The binder, an antibody Fv, covered a mostly helical surface of a DUF397 domain-containing protein from Nocardia, where hydrophobic side chains lay among acidic ones and loops formed the rim. All structures and binding effects described here were inferred by computation, not observed.

Target sequence: MAVYDVPASNGKKRENRFAFRHSGKVYSIPKTPYLSGKASKFIKDNQEDTSHANLTRGIIEIECPTAADAVWEMDDEQIVNIAEAWFEASGFSAGESEGSSDS

Starting design: VH: QVQLQESGPGLVKPSETLSLTCTVSGFLDLFDEFSWIRQPPGKGLEWIGYISLNGKTRFHSPLKSRVTISVDTSKNQFSLKLSSVTAADTAVYYCAKSGWIFLGNRYISRGFDYWGQGTLVTVSS VL: DIQMTQSPSSLSASVGDRVTITCRASENIYDNLAWYQQKQGKAPKLLLYAADNLEDGVPSRFSGSGSGTDYTLTISSLQPEDFATYFCQHGDFRGFTFGQGTKLEIK

This is the structural model for those sequences.
Amino acid sequence: MAVYDVPASNGKKRENRFAFRHSGKVYSIPKTPYLSGKASKFIKDNQEDTSHANLTRGIIEIECPTAADAVWEMDDEQIVNIAEAWFEASGFSAGESEGSSDS
Amino acid sequence: QVQLQESGPGLVKPSETLSLTCTVSGFLDLFDEFSWIRQPPGKGLEWIGYISLNGKTRFHSPLKSRVTISVDTSKNQFSLKLSSVTAADTAVYYCAKSGWIFLGNRYISRGFDYWGQGTLVTVSS
Amino acid sequence: DIQMTQSPSSLSASVGDRVTITCRASENIYDNLAWYQQKQGKAPKLLLYAADNLEDGVPSRFSGSGSGTDYTLTISSLQPEDFATYFCQHGDFRGFTFGQGTKLEIK
Repeated sequence: MAVYDVPASNGKKRENRFAFRHSGKVYSIPKTPYLSGKASKFIKDNQEDTSHANLTRGIIEIECPTAADAVWEMDDEQIVNIAEAWFEASGFSAGESEGSSDS
Repeated sequence: QVQLQESGPGLVKPSETLSLTCTVSGFLDLFDEFSWIRQPPGKGLEWIGYISLNGKTRFHSPLKSRVTISVDTSKNQFSLKLSSVTAADTAVYYCAKSGWIFLGNRYISRGFDYWGQGTLVTVSS
Repeated sequence: DIQMTQSPSSLSASVGDRVTITCRASENIYDNLAWYQQKQGKAPKLLLYAADNLEDGVPSRFSGSGSGTDYTLTISSLQPEDFATYFCQHGDFRGFTFGQGTKLEIK
């Protein structure tokens, strides 16, 4: 019986990550196309019943557990600003580097 | 559930400033974006600009120099000021809410899912 | 600003016909496209968002397709209540732009 080896996630590549700084520390999460299955399930289960700020906090905690204290220290406006930057970076980068990797 | 209602004068003299208010009711999110959109009689829709509840703005480039959009979060109101109006600014003015949703892992525009009823503003001597 | 070019500007069709309206963006809009129906004297009503996602309460005869710069609204079997003007609209963090509209008349 052959065992298929799952390739490493492209979400770990530096160009597919989004980074932010809070209180001198840098945190990183995948850009949205590269979110983990846990984050995707969290979004599916919660996005209709949770504010955008709290949805964002939950996603960041899943993808970067060391950021948990930071995202709950920040107010909602700070979190919304992070989310805006993250979504903007994510919406225009997906798929553009994939064509070059064929060579 | 969100509801929006436009208010303001229906008649404005040329060269003066058009001023409208949109009152929003229902549950609001700081990430929500509230737009002004206009429609001259018999013509299409033109997006004027938006403001978020935290005060971030973006405007349709040709109108940008004449447009101010502001928010009063204590009253759940946002307003439009359009300066130096001419007859070309005669239109029905709408306020509308747009939002964002994850579809799978893509975060994408939900469109304008809530609209006010619209208010006609006539620019006339 | 992104420009949206919609065609045709008007058309006439019979009840039961398949109707197609197209919308072209000046650059890739990554499926950030919505379609609206507007009846005379009323605010626009959202039909579809994200190119092909049907808004709740909209009949299944409405569908959307396309990607990149080229998008299409289809009404598979035209009904009398579908007499209206239709708009496509791009919207993302860069702002919002409407197509010029398509007036649909039913013969």

Numbering is sequential along each chain. Binder residues are marked HC (heavy chain) or LC (light chain), and unmarked residues belong to the target.

## Step 1: HC E33R

HC Glu33, in CDR-H1, had no stable contact with the target. With arginine there, predicted affinity rose. The binder shifted and HC Arg33 formed a salt bridge with Glu84, while LC Phe93 lost contact with Glu88. Exchanging a like charge for an opposite one near Glu84 probably explained the gain. This design became the running best.

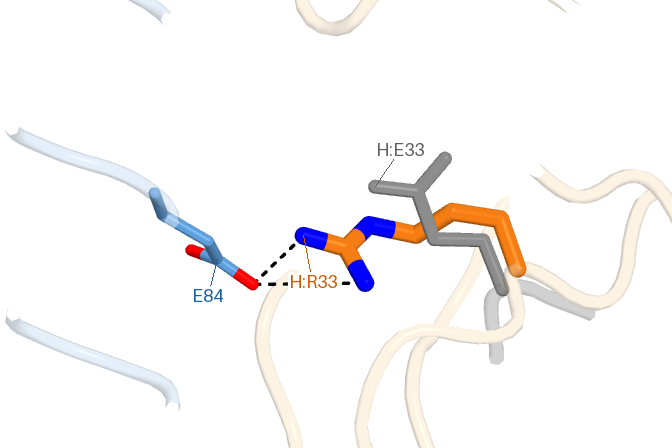
HC E33R beside Glu84, with the old side chain in gray, the new one in orange and target residues in blue. Throughout, dashed lines are the polar contacts of just the one model drawn; the text follows the consensus of the predictions, so the two can differ.

## Step 2: HC L30S

HC Leu30, also in CDR-H1, packed against Asp76 and Val80. Serine left predicted affinity about the same. In a shifted pose it only grazed Ala53, Asp76 and Val80, and HC Phe31 traded contact with Glu84 for Ala53. The leucine's packing appeared dispensable, but the running best was unchanged.

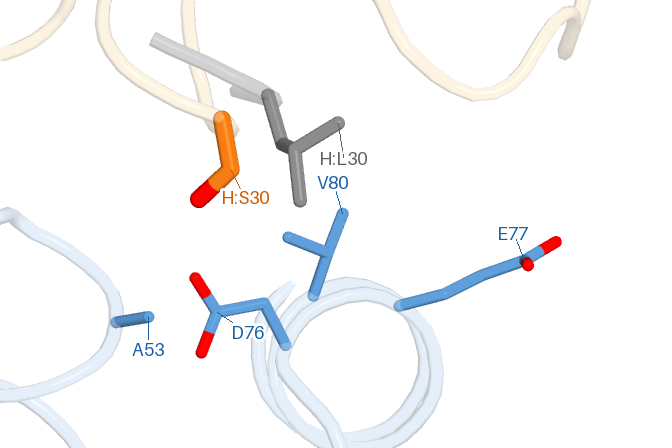
HC L30S with Ala53, Asp76, Glu77 and Val80.

## Step 3: HC F102M

HC Phe102, in CDR-H3, lay against Thr32, Ile43, Leu55, Ile59, Trp86 and Phe87, and its backbone hydrogen-bonded to Gln47. Predicted affinity fell sharply with methionine. The backbone bond survived, but the side chain packed only on Ile43, and HC Asn105 lost its hydrogen bond to Ser40. A slim, flexible chain apparently could not fill this largely hydrophobic pocket as a ring did. The replacement was discarded.

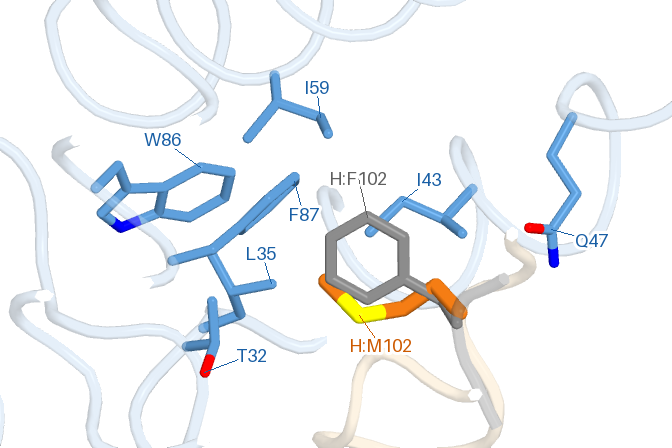
HC F102M among Thr32, Leu35, Ile43, Gln47, Ile59, Trp86 and Phe87.

## Step 4: HC K56G

In CDR-H2, HC Lys56 hydrogen-bonded to Asn81 and both packed against and formed a salt bridge with Glu84. Glycine was expected to reduce affinity. It made no lasting contact and the binder moved, which again suggested that positive charge suited this acidic spot. The lysine stayed.

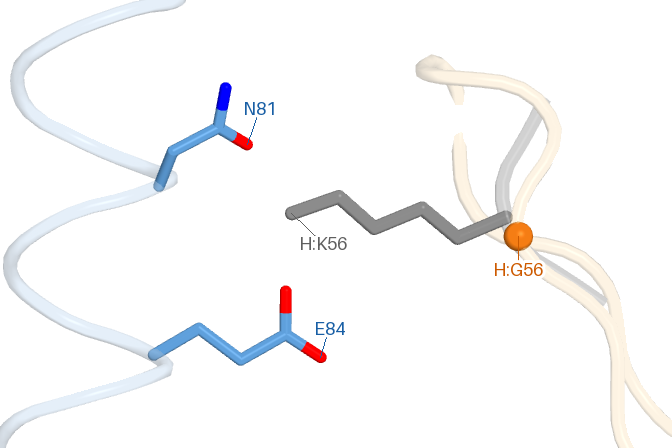
HC K56G with Asn81 and Glu84.

## Step 5: HC F102W

This step returned to HC Phe102, in its pocket between Thr32, Ile43, Leu55, Ile59, Trp86 and Phe87. Predicted affinity increased with tryptophan. The new ring gave up Leu55 but kept the other pocket contacts and the backbone bond, and also packed on Leu35 and Gln47. Its broader face probably filled the pocket better, outweighing the loss of a hydrogen bond from HC Asp29 to the His52 side chain. The replacement joined the running best.

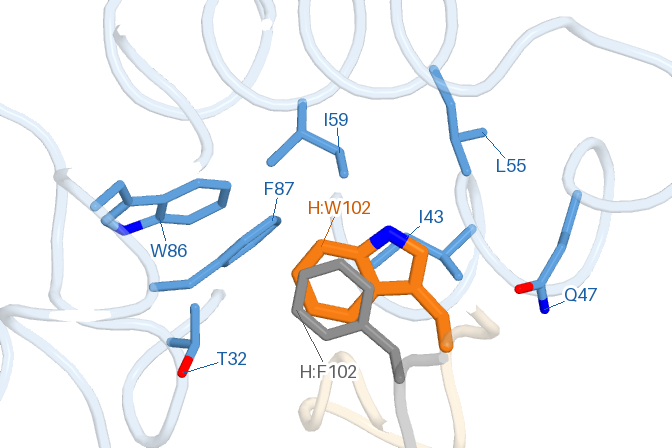
HC F102W among Thr32, Ile43, Gln47, Leu55, Ile59, Trp86 and Phe87.

## Step 6: HC Y107E

HC Tyr107, in CDR-H3, hydrogen-bonded to His52 and packed against His52 and Phe87. Glutamate brought a large decrease in predicted affinity and was not kept. It touched only Phe87, while HC Leu30 lost Val80 and HC Trp102 lost its packing on Gln47. Losing the hold on His52 and placing a charge against a hydrophobic ring were both plausible costs.

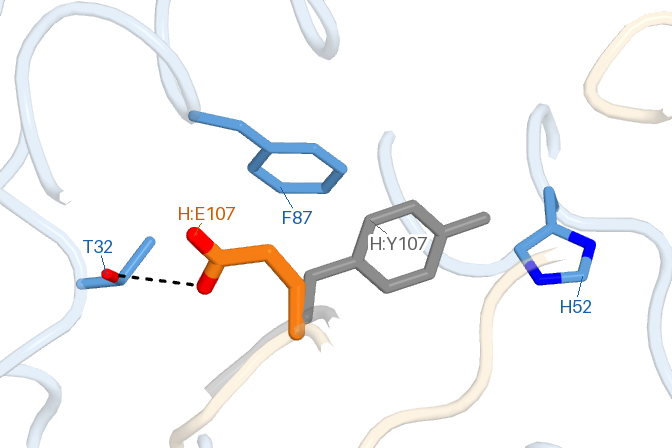
HC Y107E with Thr32, His52 and Phe87.

## Step 7: HC D29Q + HC R58S + LC Y30N

HC Asp29 (CDR-H1) packed on His52 and hydrogen-bonded to its backbone, HC Arg58 (CDR-H2) bonded to the backbone of Glu98, and LC Tyr30 (CDR-L1) rested on Phe92. Together, the replacements were expected to reduce affinity greatly. The pose changed, HC Gln29 retained only the backbone bond, and neither HC Ser58 nor LC Asn30 held a stable contact. The loss could not be assigned to any one replacement, and none was carried forward.

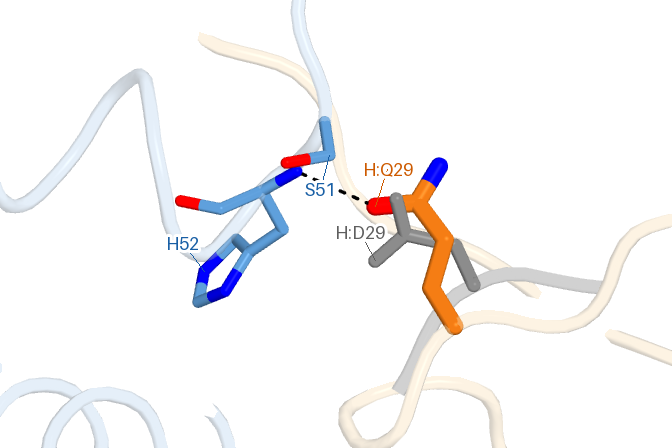
HC D29Q with Ser51 and His52.

## Step 8: HC N105S

HC Asn105, in CDR-H3, packed on Leu35 and hydrogen-bonded to Ser40. Predicted affinity fell with serine, which merely brushed Thr32, Pro33 and Leu35. Although also polar, it was probably too short to engage this edge of the site. The asparagine was retained.

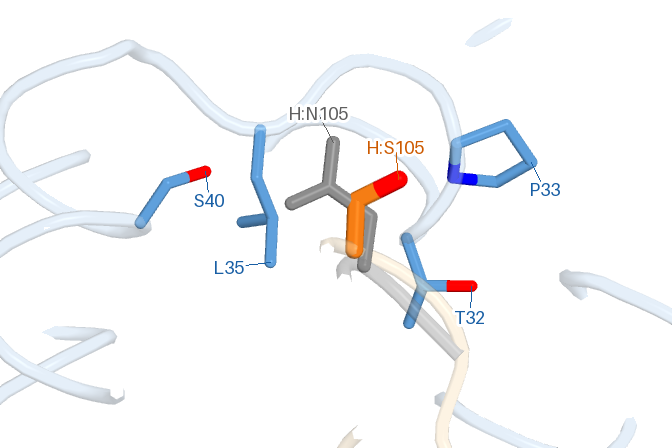
HC N105S with Thr32, Pro33, Leu35 and Ser40.

## Step 9: HC Y107H

Histidine was tried in place of HC Tyr107, the partner of His52 and Phe87. Predicted affinity held about level. HC His107 kept a hydrogen bond to His52 and packing on Phe87. Nearby, HC Asn105 exchanged its bond to Ser40 for contacts with Pro33, and HC Trp102 stopped packing on Gln47. Taken with the glutamate result, this suggested that the position needed an aromatic ring able to hydrogen-bond. The running best kept tyrosine.

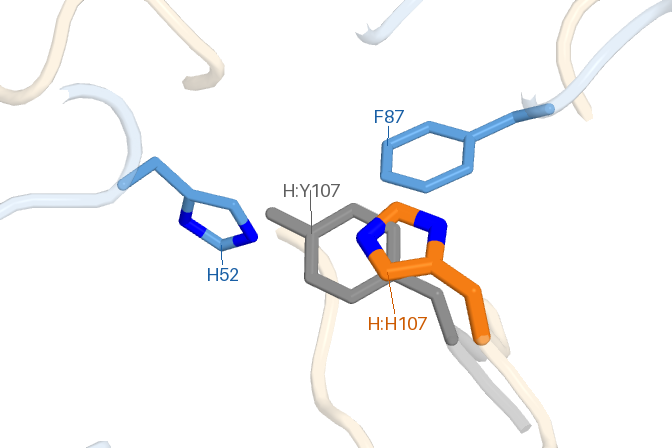
HC Y107H with His52 and Phe87.

## Step 10: HC L30S

HC Leu30, still against Asp76 and Val80, was again replaced by serine, now with HC Trp102 present. This time predicted affinity increased. HC Ser30 packed on Asp76 and hydrogen-bonded to it, and HC Phe31 gained Ala53. A hydroxyl plausibly suited the carboxylate better than leucine did, provided the bond formed, which it had not in step 2. The contacts did not reveal why the backgrounds differed. This became the running best.

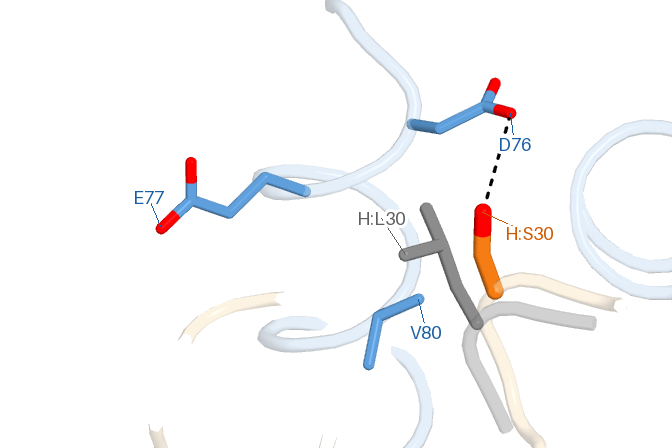
HC L30S with Asp76, Glu77 and Val80.

## Step 11: LC Y30D

LC Tyr30 packed on Phe92. With aspartate, predicted affinity was essentially unchanged, even though the new side chain scarcely reached Phe92. The tyrosine's contact therefore seemed to contribute little. The replacement was not adopted.

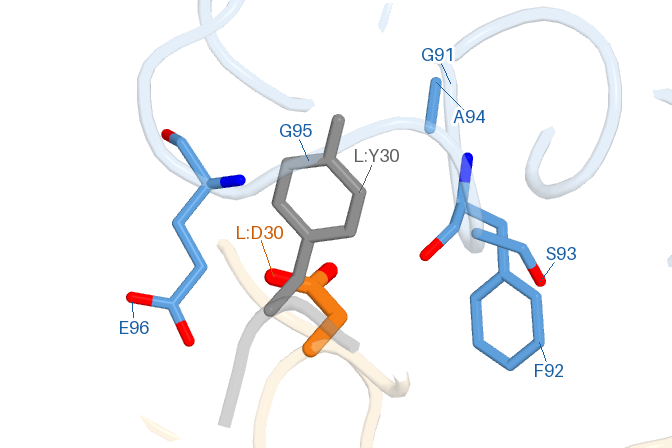
LC Y30D beside the target stretch from Gly91 to Glu96.

## Step 12: HC F31R

HC Phe31, in CDR-H1, packed against His52, Ala53, Val80 and Ala83. Predicted affinity decreased steeply with arginine, which touched only His52. The binder shifted, separating HC Asp29 from His52 and HC Asn54 from Glu77. A charged side chain was probably a poor match for this mostly nonpolar patch between helices. The phenylalanine stayed.

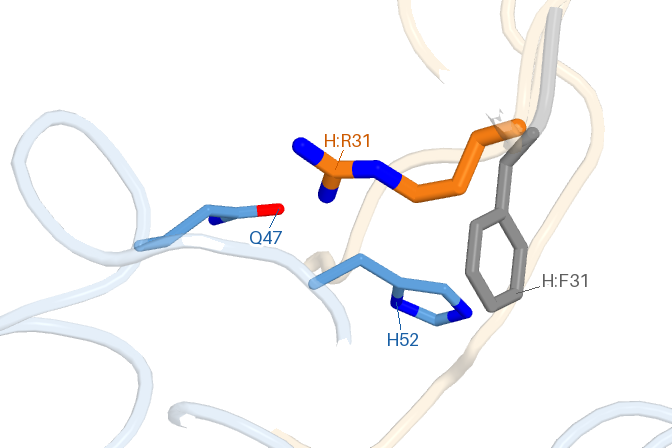
HC F31R with Gln47 and His52, the old binder laid onto the new pose.

## Step 13: HC N54G + HC I108L + LC Y30L

HC Asn54 (CDR-H2) packed on Glu77, HC Ile108 (CDR-H3) had no stable target contact, and LC Tyr30 lay on Phe92. The combination was expected to enhance affinity. HC Gly54 only skimmed Glu77, HC Leu108 still made no steady contact, and LC Leu30 packed on Gly91 instead of Phe92. HC Phe31 also reached Ile79. These modest changes did not clearly explain the gain, and no replacement could be credited alone. All entered the running best.

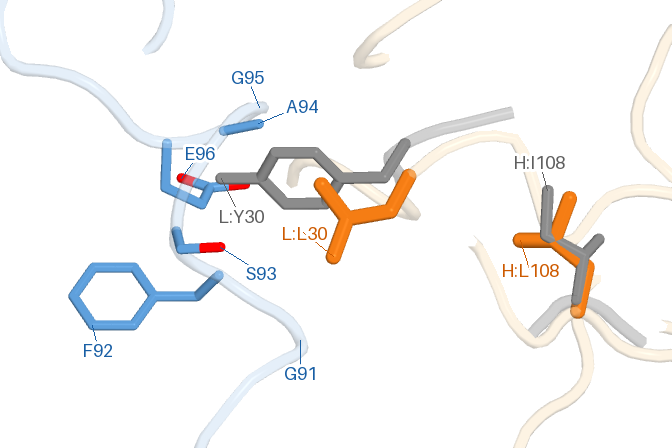
LC Y30L + HC I108L, with the target stretch from Gly91 to Glu96.

## Step 14: HC D29A

HC Asp29 packed on His52 and hydrogen-bonded to its backbone. Alanine caused a large fall in predicted affinity and was rejected. It made no stable contact, and as the binder moved, HC Ser30 lost its bond to Asp76 and HC Phe31 lost Ala53 and Ile79. The aspartate seemed to hold CDR-H1 in position for its neighbours.

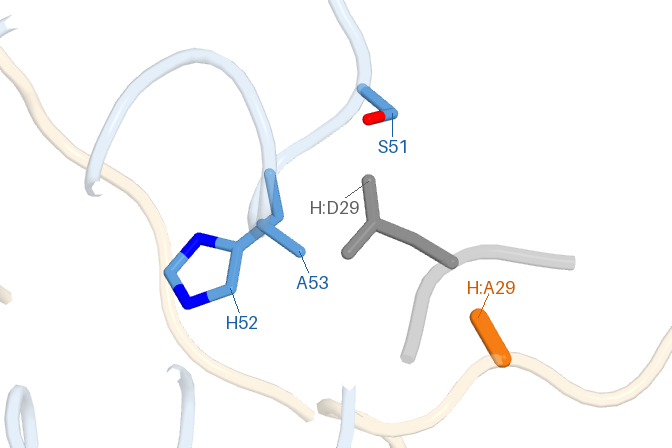
HC D29A with Ser51, His52 and Ala53.

## Step 15: HC W102L

HC Trp102 contacted Thr32, Leu35, Ile43, Gln47, Ile59, Trp86 and Phe87. With leucine, predicted affinity fell sharply. The side chain packed only on Ile43, and the backbone bond to Gln47 disappeared. The shifted binder made new bonds to His52 through HC Asp29 and HC Trp100, but lost those of HC Ser30 to Asp76 and HC Tyr107 to His52. As with methionine, hydrophobicity without a large ring appeared insufficient. The tryptophan remained.

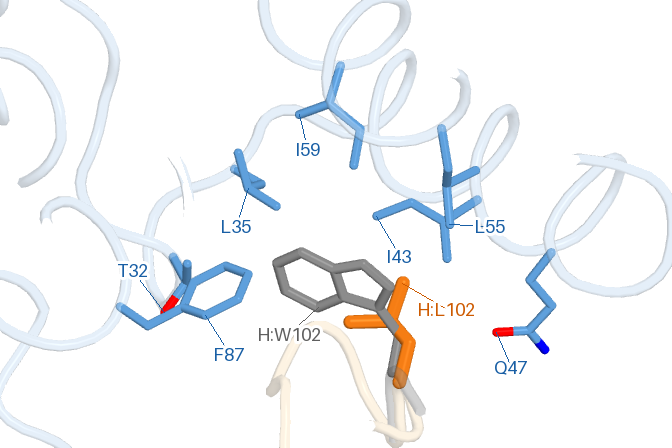
HC W102L among Thr32, Leu35, Ile43, Gln47, Leu55, Ile59 and Phe87.

## Final design and target preferences

The best design overall came from step 13 and carried HC L30S + HC E33R + HC N54G + HC F102W + HC I108L + LC Y30L. Its predicted affinity was far above that of the start, and its interface was modelled with confidence.

Final design: VH: QVQLQESGPGLVKPSETLSLTCTVSGFLDSFDRFSWIRQPPGKGLEWIGYISLGGKTRFHSPLKSRVTISVDTSKNQFSLKLSSVTAADTAVYYCAKSGWIWLGNRYLSRGFDYWGQGTLVTVSS VL: DIQMTQSPSSLSASVGDRVTITCRASENILDNLAWYQQKQGKAPKLLLYAADNLEDGVPSRFSGSGSGTDYTLTISSLQPEDFATYFCQHGDFRGFTFGQGTKLEIK

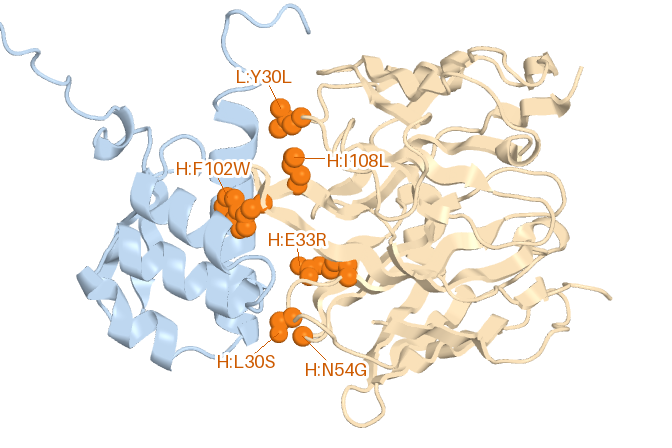
The whole final complex, with the target in pale blue, the binder in pale orange and side chains that differ from the start as orange spheres.

The predictions favored an interface carried mainly by the heavy chain. The pocket lined by Ile43, Ile59, Trp86 and Phe87 called for a large aromatic at HC 102, preferably tryptophan, and the patch around Val80 suited phenylalanine at HC 31. His52 was best served by aspartate at HC 29 and by tyrosine or histidine at HC 107. Glu84 favored positive charge at HC 33 and HC 56. Serine at HC 30 helped when it bonded to Asp76, and asparagine was preferred to serine at HC 105, while LC 30 appeared tolerant.

The predictions argued against aliphatic side chains at HC 102, arginine at HC 31, glutamate at HC 107, and trimming away the polar groups at HC 29 and HC 56.